The target is a bacterial DUF1499 domain-containing protein, or possibly one domain of it: MNAPRTRSLLIASLSLITAACAGTRPAQVGIQQAGLAACPSSPNCVSSDSSDSAHRVAPFVLNSPPAKAWKTVRAVVAALPDTQVVAASASRLHAESTSEIFGFVDDLELQLRPSQGLIAVRSASRLGYGDMGVNRRRVEELRAALIARGVVR

The starting design is a helical minibinder of 88 residues: MAERIRLFLRLLQRGSYGERARELERLFRRAGDRENYRFVRRMRRLARRFAREAETADEAELEEYGREADRYIFELQRRFLAFVRRLR

Predicted complex (target, then binder):
Amino acid sequence: MNAPRTRSLLIASLSLITAACAGTRPAQVGIQQAGLAACPSSPNCVSSDSSDSAHRVAPFVLNSPPAKAWKTVRAVVAALPDTQVVAASASRLHAESTSEIFGFVDDLELQLRPSQGLIAVRSASRLGYGDMGVNRRRVEELRAALIARGVVR
Amino acid sequence: MAERIRLFLRLLQRGSYGERARELERLFRRAGDRENYRFVRRMRRLARRFAREAETADEAELEEYGREADRYIFELQRRFLAFVRRLR
Repeated sequence: MNAPRTRSLLIASLSLITAACAGTRPAQVGIQQAGLAACPSSPNCVSSDSSDSAHRVAPFVLNSPPAKAWKTVRAVVAALPDTQVVAASASRLHAESTSEIFGFVDDLELQLRPSQGLIAVRSASRLGYGDMGVNRRRVEELRAALIARGVVR
Repeated sequence: MAERIRLFLRLLQRGSYGERARELERLFRRAGDRENYRFVRRMRRLARRFAREAETADEAELEEYGREADRYIFELQRRFLAFVRRLR
């Protein structure tokens, strides 16, 4: 079997399936919403607005002027692996992270809250039951990147 | 929660997850990758079992089925990435 031909067939197959699975955005997700949606009961959602420990993550605490932090957040999120920013405003950011194989989409949502000195965050899978810790890991990796750039603490 | 898990398990057997698994099975077969071929066949047998059993399962059983299905999906992803690396 010729390796270049095999790779092309694999990539083409994966792309078609990934596109089909990525098609549906939940109605409560997106920058048009006033705030971050609550997590559903499934263990594939984390949110800084959640009161229960199973879904809770810490918000990002600002360590720089809000506008500077927000500009950095938009750049860092856009650079995350397998992640695409699909909508942004002065205070909201929505990105989609797509799994390499099955094309599952996780929604990453951020809200700048200057009066509270923080950025609220939600990361949630559209499909499946659990996420093997992926959404929490994404939030913590983002936190680490923002800390490294000095905009959050 | 129970209805969300039942939907997930049905999709694993017949829906988008099932279609992807069937494509990967054919791919591994054509490539002669016996280990991954057998893994996908095992996953598909599990999907049929879960689809059958989920209709009468209680909440604890459904949560266990959901966790096991998640493990298979994530493991198949790891196996596929390793397979792709061997082609390079």

The site on the target takes in a mostly nonpolar stretch near the N terminus (L10, L14, I17), a loop from P40 to N44, the segment from S99 to F104, and a mixed polar and nonpolar run from S125 to V134. All structures and effects on binding described here are computed by a predictive model, and none is measured at the bench. Each round makes one or more replacements in the reference, meaning the best design so far, and is compared with it.

Round 1 makes D70->G in binder helix 4. The starting design has no reliable placement on the target, so D70 has no contacts to report. The replacement is predicted to diminish binding and is dropped. The variant cannot be placed reliably either, so contacts offer no explanation, though glycine generally destabilizes helices.

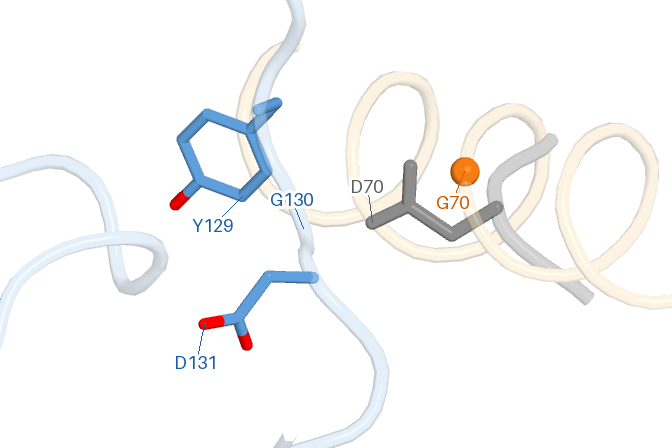
D70->G, with the old side chain in gray, the new residue in orange, and target Y129, G130 and D131 in blue. Only one of the repeated predictions is pictured each time, with dashes for its possible hydrogen bonds; the text follows the consensus of the predictions, so the two can differ.

Round 2 tries R67->M + Q77->E, both in helix 4 and both without assignable contacts beforehand. The pair comes out ahead in the prediction and becomes the reference. The binder now has a defined position, with M67 against target Y129, while E77 hydrogen-bonds to target S99 and rests on target I101. Methionine suits an aromatic neighbor and a carboxylate suits a serine hydroxyl, so either or both may be responsible.

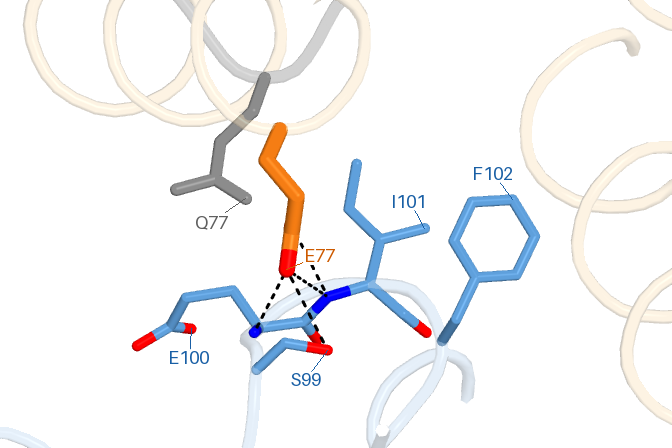
Q77->E beside target S99, E100, I101 and F102.

Round 3 makes R20->M in helix 2. The arginine hydrogen-bonds to the backbone of target L16, I17 and I101, and lies against target I17, I101 and F102. The result is a large predicted loss, and R20 stays. The variant has no dependable binding position, probably because methionine cannot donate the hydrogen bonds that link the binder to two separate target segments.

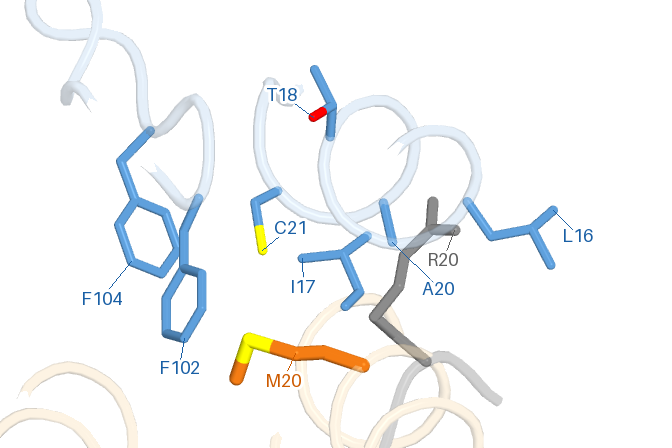
R20->M near target L16, I17 and F102.

Round 4 tests R88->L at the binder's C terminus, where the arginine has no lasting contact with the target. Predicted binding is about the same, so the reference stands. L88 only grazes target R7. Elsewhere, binder R4 loses a hydrogen bond to target S42 and binder E23 loses contact with target I17, at no evident net cost.

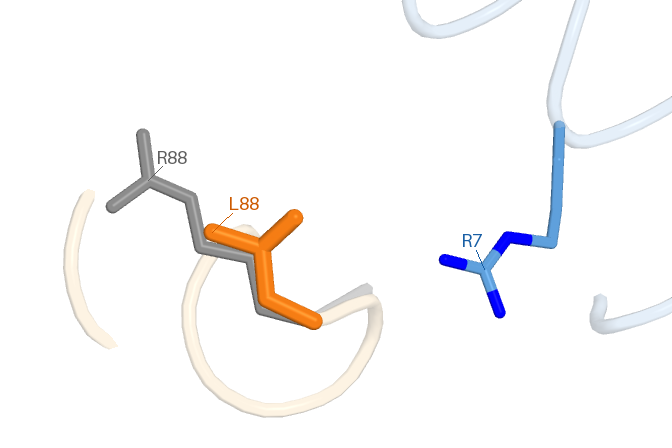
R88->L with target R7.

Round 5 makes R86->W, late in helix 4, at another arginine without a consistent target partner. The variant comes out level in the prediction and is not kept. The tryptophan just brushes target R7, while binder R4 loses its hydrogen bond and packing with target S42. A large ring presumably adds little where it has so little surface to cover.

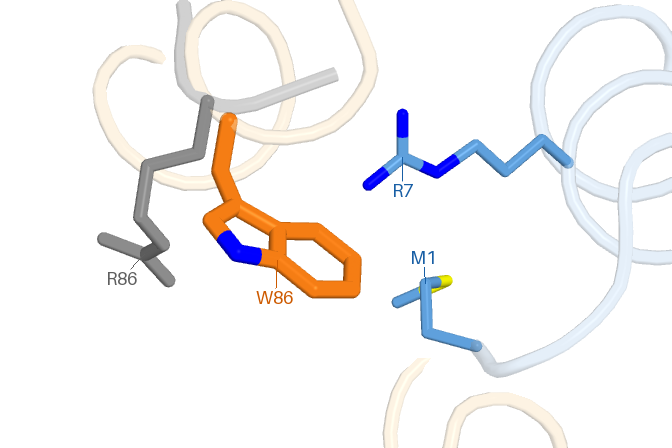
R86->W with target M1 and R7.

Round 6 tries Y17->Q in helix 2, where the tyrosine touches target C21, F102, F104 and L127. The replacement is predicted to boost binding and is carried forward. Q17 still contacts target F102 and F104 and adds a hydrogen bond to the F102 backbone. Binder M67 also reaches target G130, while binder R4 and L81 lose packing with target S42 and E100 respectively, and binder R20 loses its bond to target L16. A flexible amide that satisfies the loop's backbone seems to be worth more here than the ring's wider coverage.

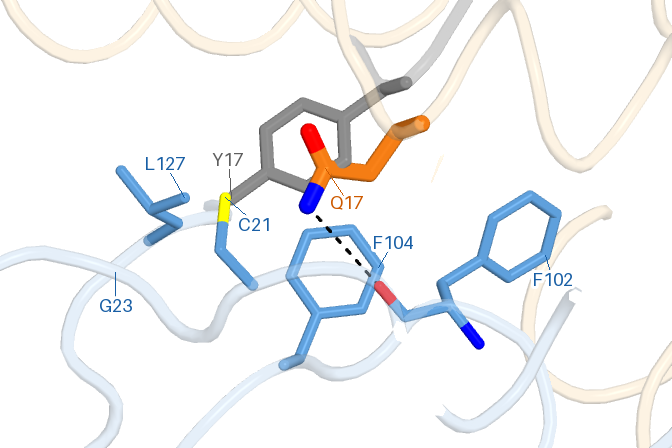
Y17->Q among target C21, F102, F104 and L127.

Round 7 makes R20->F. In the current reference, the arginine bonds to the backbone of target I17, I101 and F102 and touches target I17, A20 and F102. The variant is expected to be a much weaker binder and is discarded. It cannot be placed with confidence. Although a phenyl ring might seem to suit these nonpolar neighbors, it has no donors for their backbone, which likely matters more.

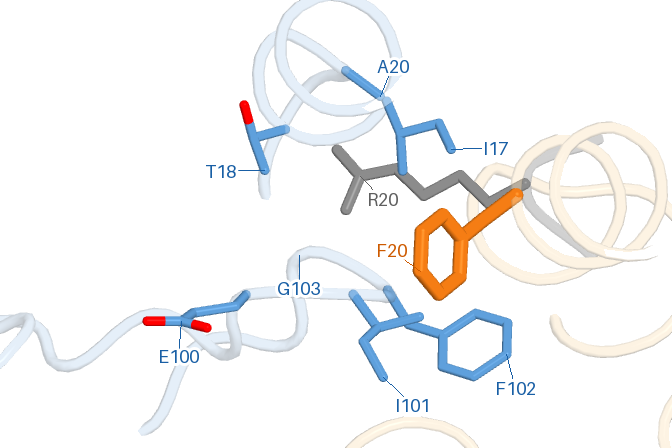
R20->F, overlaid on the earlier design's pose, near target I17, A20, I101 and F102.

Round 8 combines F74->D + L76->Y in helix 4. F74 lies against target D131, M132 and V134, and L76 against target F102. The pair falls far behind in the prediction, and neither replacement is kept. No reliable complex emerges. Aspartate would remove a broad nonpolar surface and put a negative charge near target D131, and tyrosine might crowd target F102, but the two effects cannot be separated.

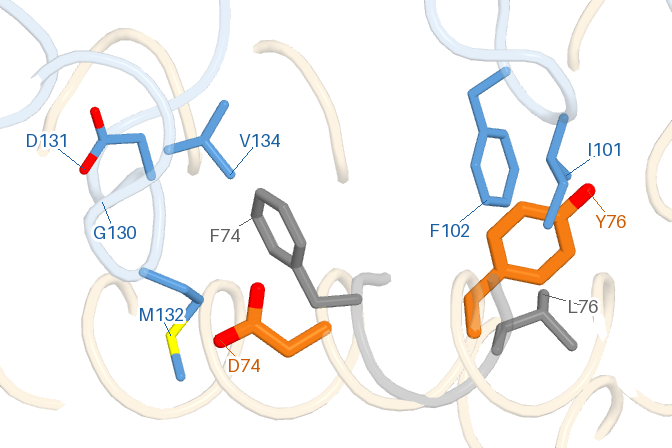
F74->D + L76->Y, overlaid on the earlier design's pose, with target F102, D131, M132 and V134.

Round 9 tests R20->V, shortening the side chain that bonds to the backbone of target I17, I101 and F102. This is a predicted loss, and the reference is unchanged. Valine keeps contact with target I17 and F102 but makes none of those hydrogen bonds. New contacts from binder S16 to target C21 and from binder V84 to target R7 apparently do not compensate.

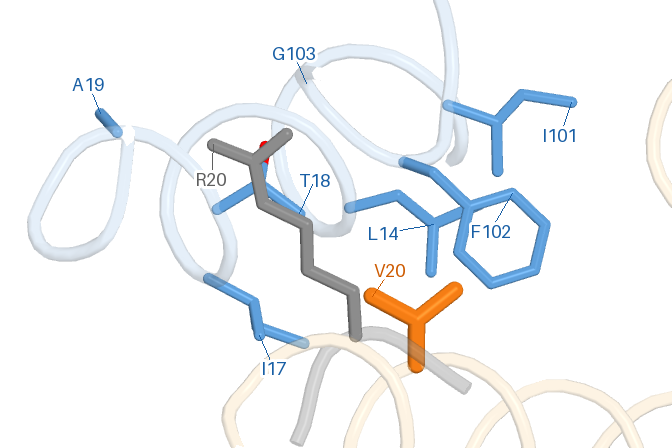
R20->V near target I17, I101 and F102.

Round 10 makes L7->Y in helix 1, where the leucine has no regular contact with the target. The predicted gain is large, and this variant becomes the reference. Y7 rests against target L127, and over in helix 4, binder E63 gains a hydrogen bond to target Y129. The longer aromatic side chain probably spans a gap that leucine cannot, and may help settle this target loop between the two helices.

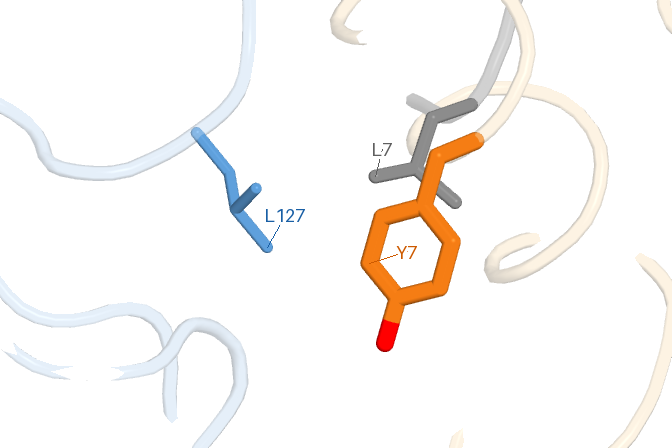
L7->Y with target L127.

Round 11 tries F8->R at the next position of helix 1, where the ring sits against target F104 and G128. The replacement is predicted to diminish binding sharply, so F8 stays. The binder no longer has a well-defined position. A flat, nonpolar ring suits an aromatic partner and the exposed backbone of a glycine, whereas arginine would likely bury a charge there.

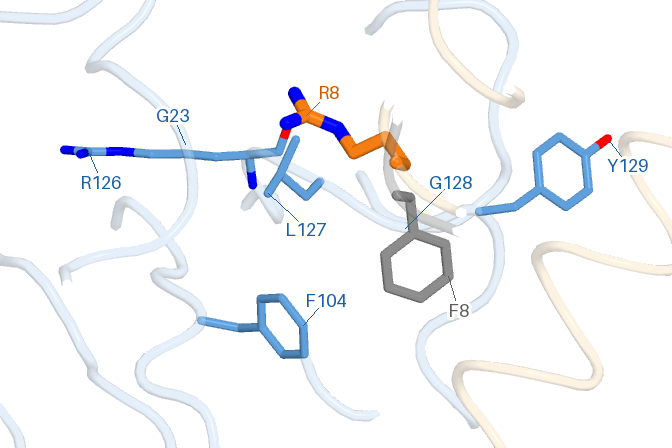
F8->R, overlaid on the earlier design's pose, near target F104, R126, L127 and G128.

Round 12 makes R20->K. Here the arginine bonds to the backbone of target I17 and I101 and leans on target F102. The lysine variant is expected to be a weaker binder and is set aside. K20 touches target I101 and F102 without making the backbone bonds. Positive charge alone thus appears insufficient, and the likely requirement is arginine's guanidinium group, which donates hydrogen bonds in several directions within one plane.

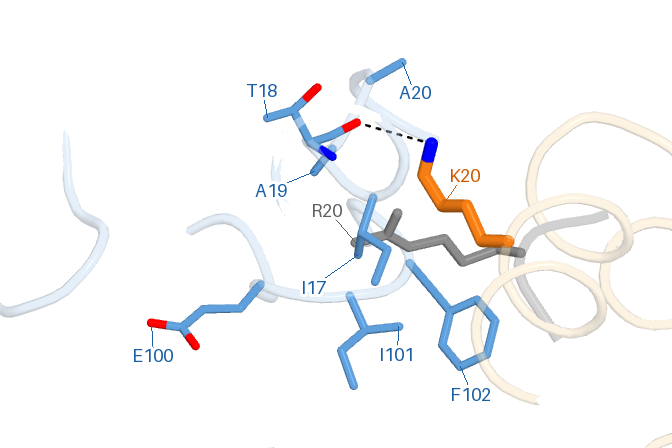
R20->K beside target I17, I101 and F102.

Round 13 reverses a charge in helix 4 with E64->R. The glutamate has no persistent target contact. Predicted binding is essentially unchanged, and E64 is retained. The arginine finds no steady partner either, which suggests that charge at this position matters little to the target.

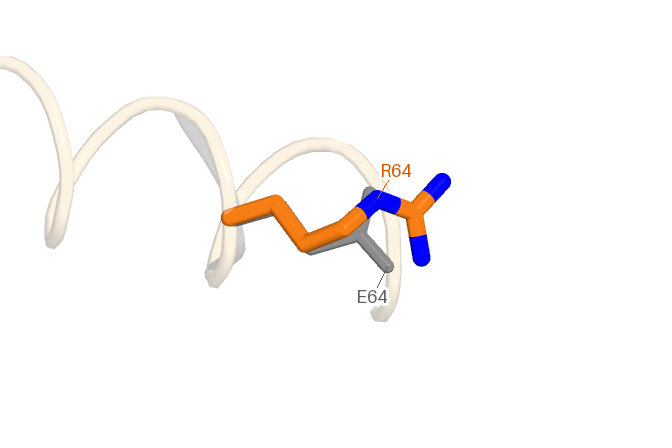
E64->R, with no target residue close enough to draw.

Round 14 pairs R71->Y + Y72->L in helix 4. R71 lies against target M132, while Y72 makes no stable contact with the target. The pair comes out behind in the prediction and is dropped. Y71 still touches target M132 and L72 stays off the interface, but binder R4 loses a hydrogen bond to target N44 and binder F74 loses contact with target D131. The binder may sit a little differently, though this round alone cannot say which replacement is responsible.

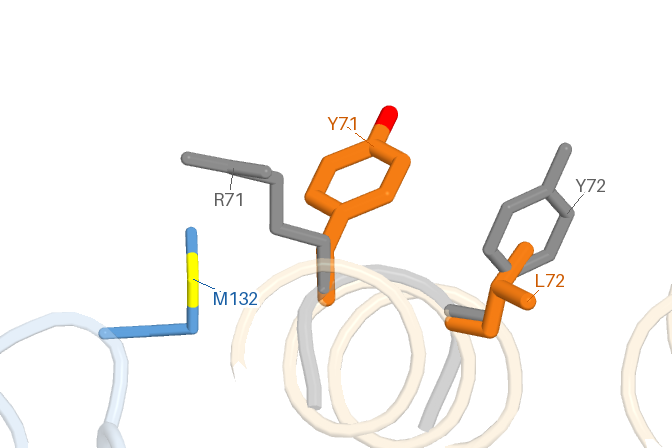
R71->Y + Y72->L with target M132.

Round 15 tests V84->L near the end of helix 4, where the valine does not consistently reach the target. The prediction shows no clear gain or loss, and the reference stands. Leucine makes only glancing contact with target L14, probably too little to matter.

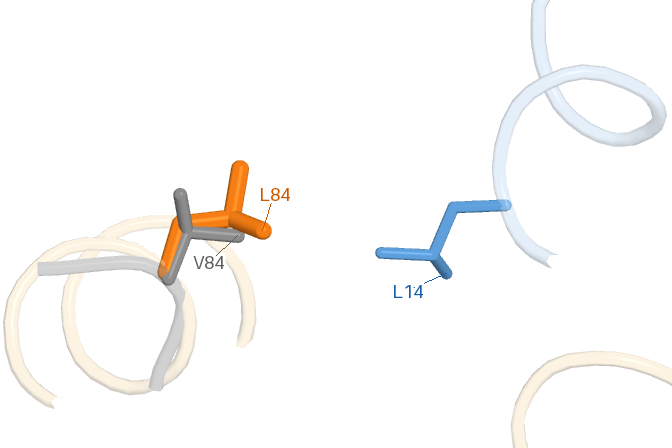
V84->L with target L14.

Round 16 makes Y72->L alone, replacing a tyrosine with no regular target partner. It is predicted to bind about as well as the reference and is not adopted. Leucine likewise has no steady target contact. This tolerance points to R71->Y as the source of the loss in round 14.

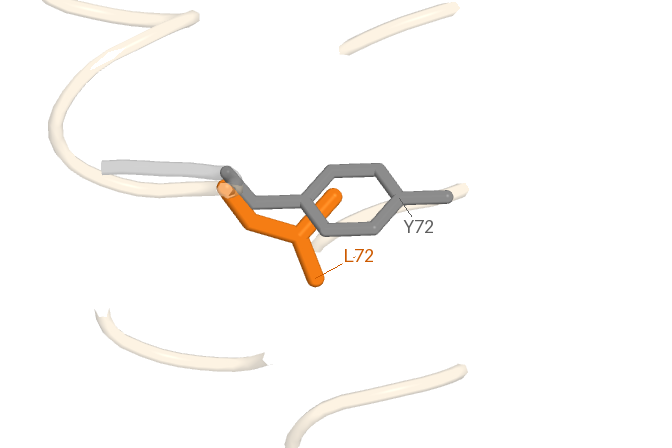
Y72->L, with no target residue near enough to show.

Round 17 makes R71->Y alone, replacing the arginine that rests on target M132. The outcome is a large predicted loss, so R71 stays. The tyrosine scarcely reaches M132, binder R4 loses its bond to target N44, and binder M67 and L87 lose contact with target G130 and L10 respectively. Arginine's flexible chain may fit along the methionine in a way that a rigid ring cannot. The contacts do not clearly explain why the loss is milder when Y72->L is also present.

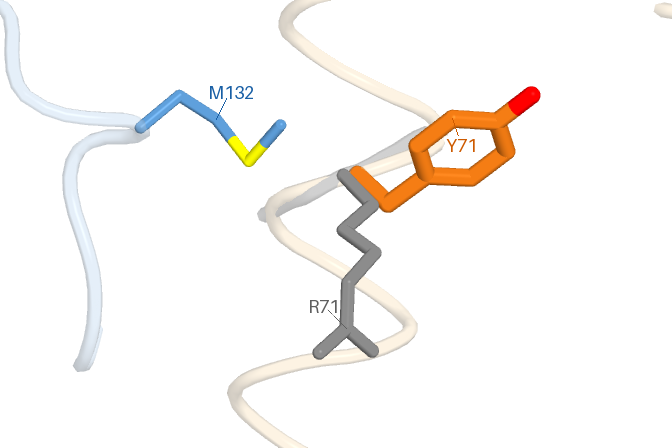
R71->Y with target M132.

Round 18 applies R20->M to the current reference, in which the arginine bonds to the backbone of target I17 and I101 and touches target F102. As in round 3, the variant comes out far behind in the prediction and is rejected. It again lacks a trustworthy placement, so binder Q17 and Y7 apparently cannot make up for the missing hydrogen bonds. Why methionine and phenylalanine fare worse here than valine is not clear from the contacts.

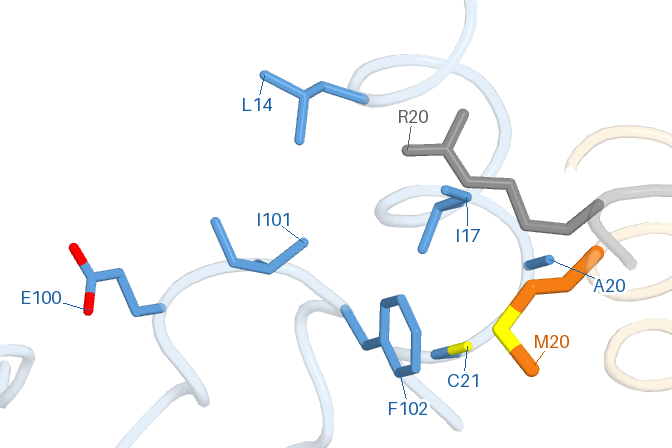
R20->M near target I17, A20, I101 and F102.

The best design overall is the one from round 10, carrying L7->Y + Y17->Q + R67->M + Q77->E: MAERIRYFLRLLQRGSQGERARELERLFRRAGDRENYRFVRRMRRLARRFAREAETADEAELEEYGMEADRYIFELERRFLAFVRRLR

It is expected to be a much stronger binder than the starting design, and its interface is predicted with confidence.

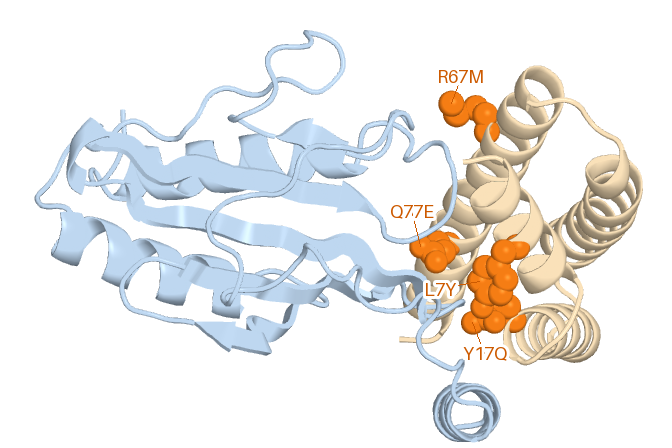
The whole final complex, with the target in pale blue, the binder in pale orange, and the side chains that differ from the start as orange spheres.

Against this target, the predictions favor a binder that covers nonpolar loop side chains while hydrogen-bonding to the backbone beside them. Around target I101, F102 and F104, that means arginine at binder position 20, glutamine at 17 and a nonpolar ring at 8. Binder L24, I73, L76 and F80 add hydrophobic contact there in the model, though none is tested alone.

Along target L127 to M132, the predictions favor tyrosine at binder position 7 and arginine at 71. They also prefer aspartate to glycine at 70, and in the final complex that aspartate bonds to the backbone of target Y129 and G130. Binder M67 against target Y129 and binder E77 at target S99 are supported only as a pair, as is keeping binder F74 and L76.

Replacements at binder positions 64, 72, 84, 86 and 88 make little predicted difference. The changes the predictions disfavor are arginine at 8, glycine at 70, tyrosine at 71, F74->D + L76->Y, and every tested substitute for R20, even lysine.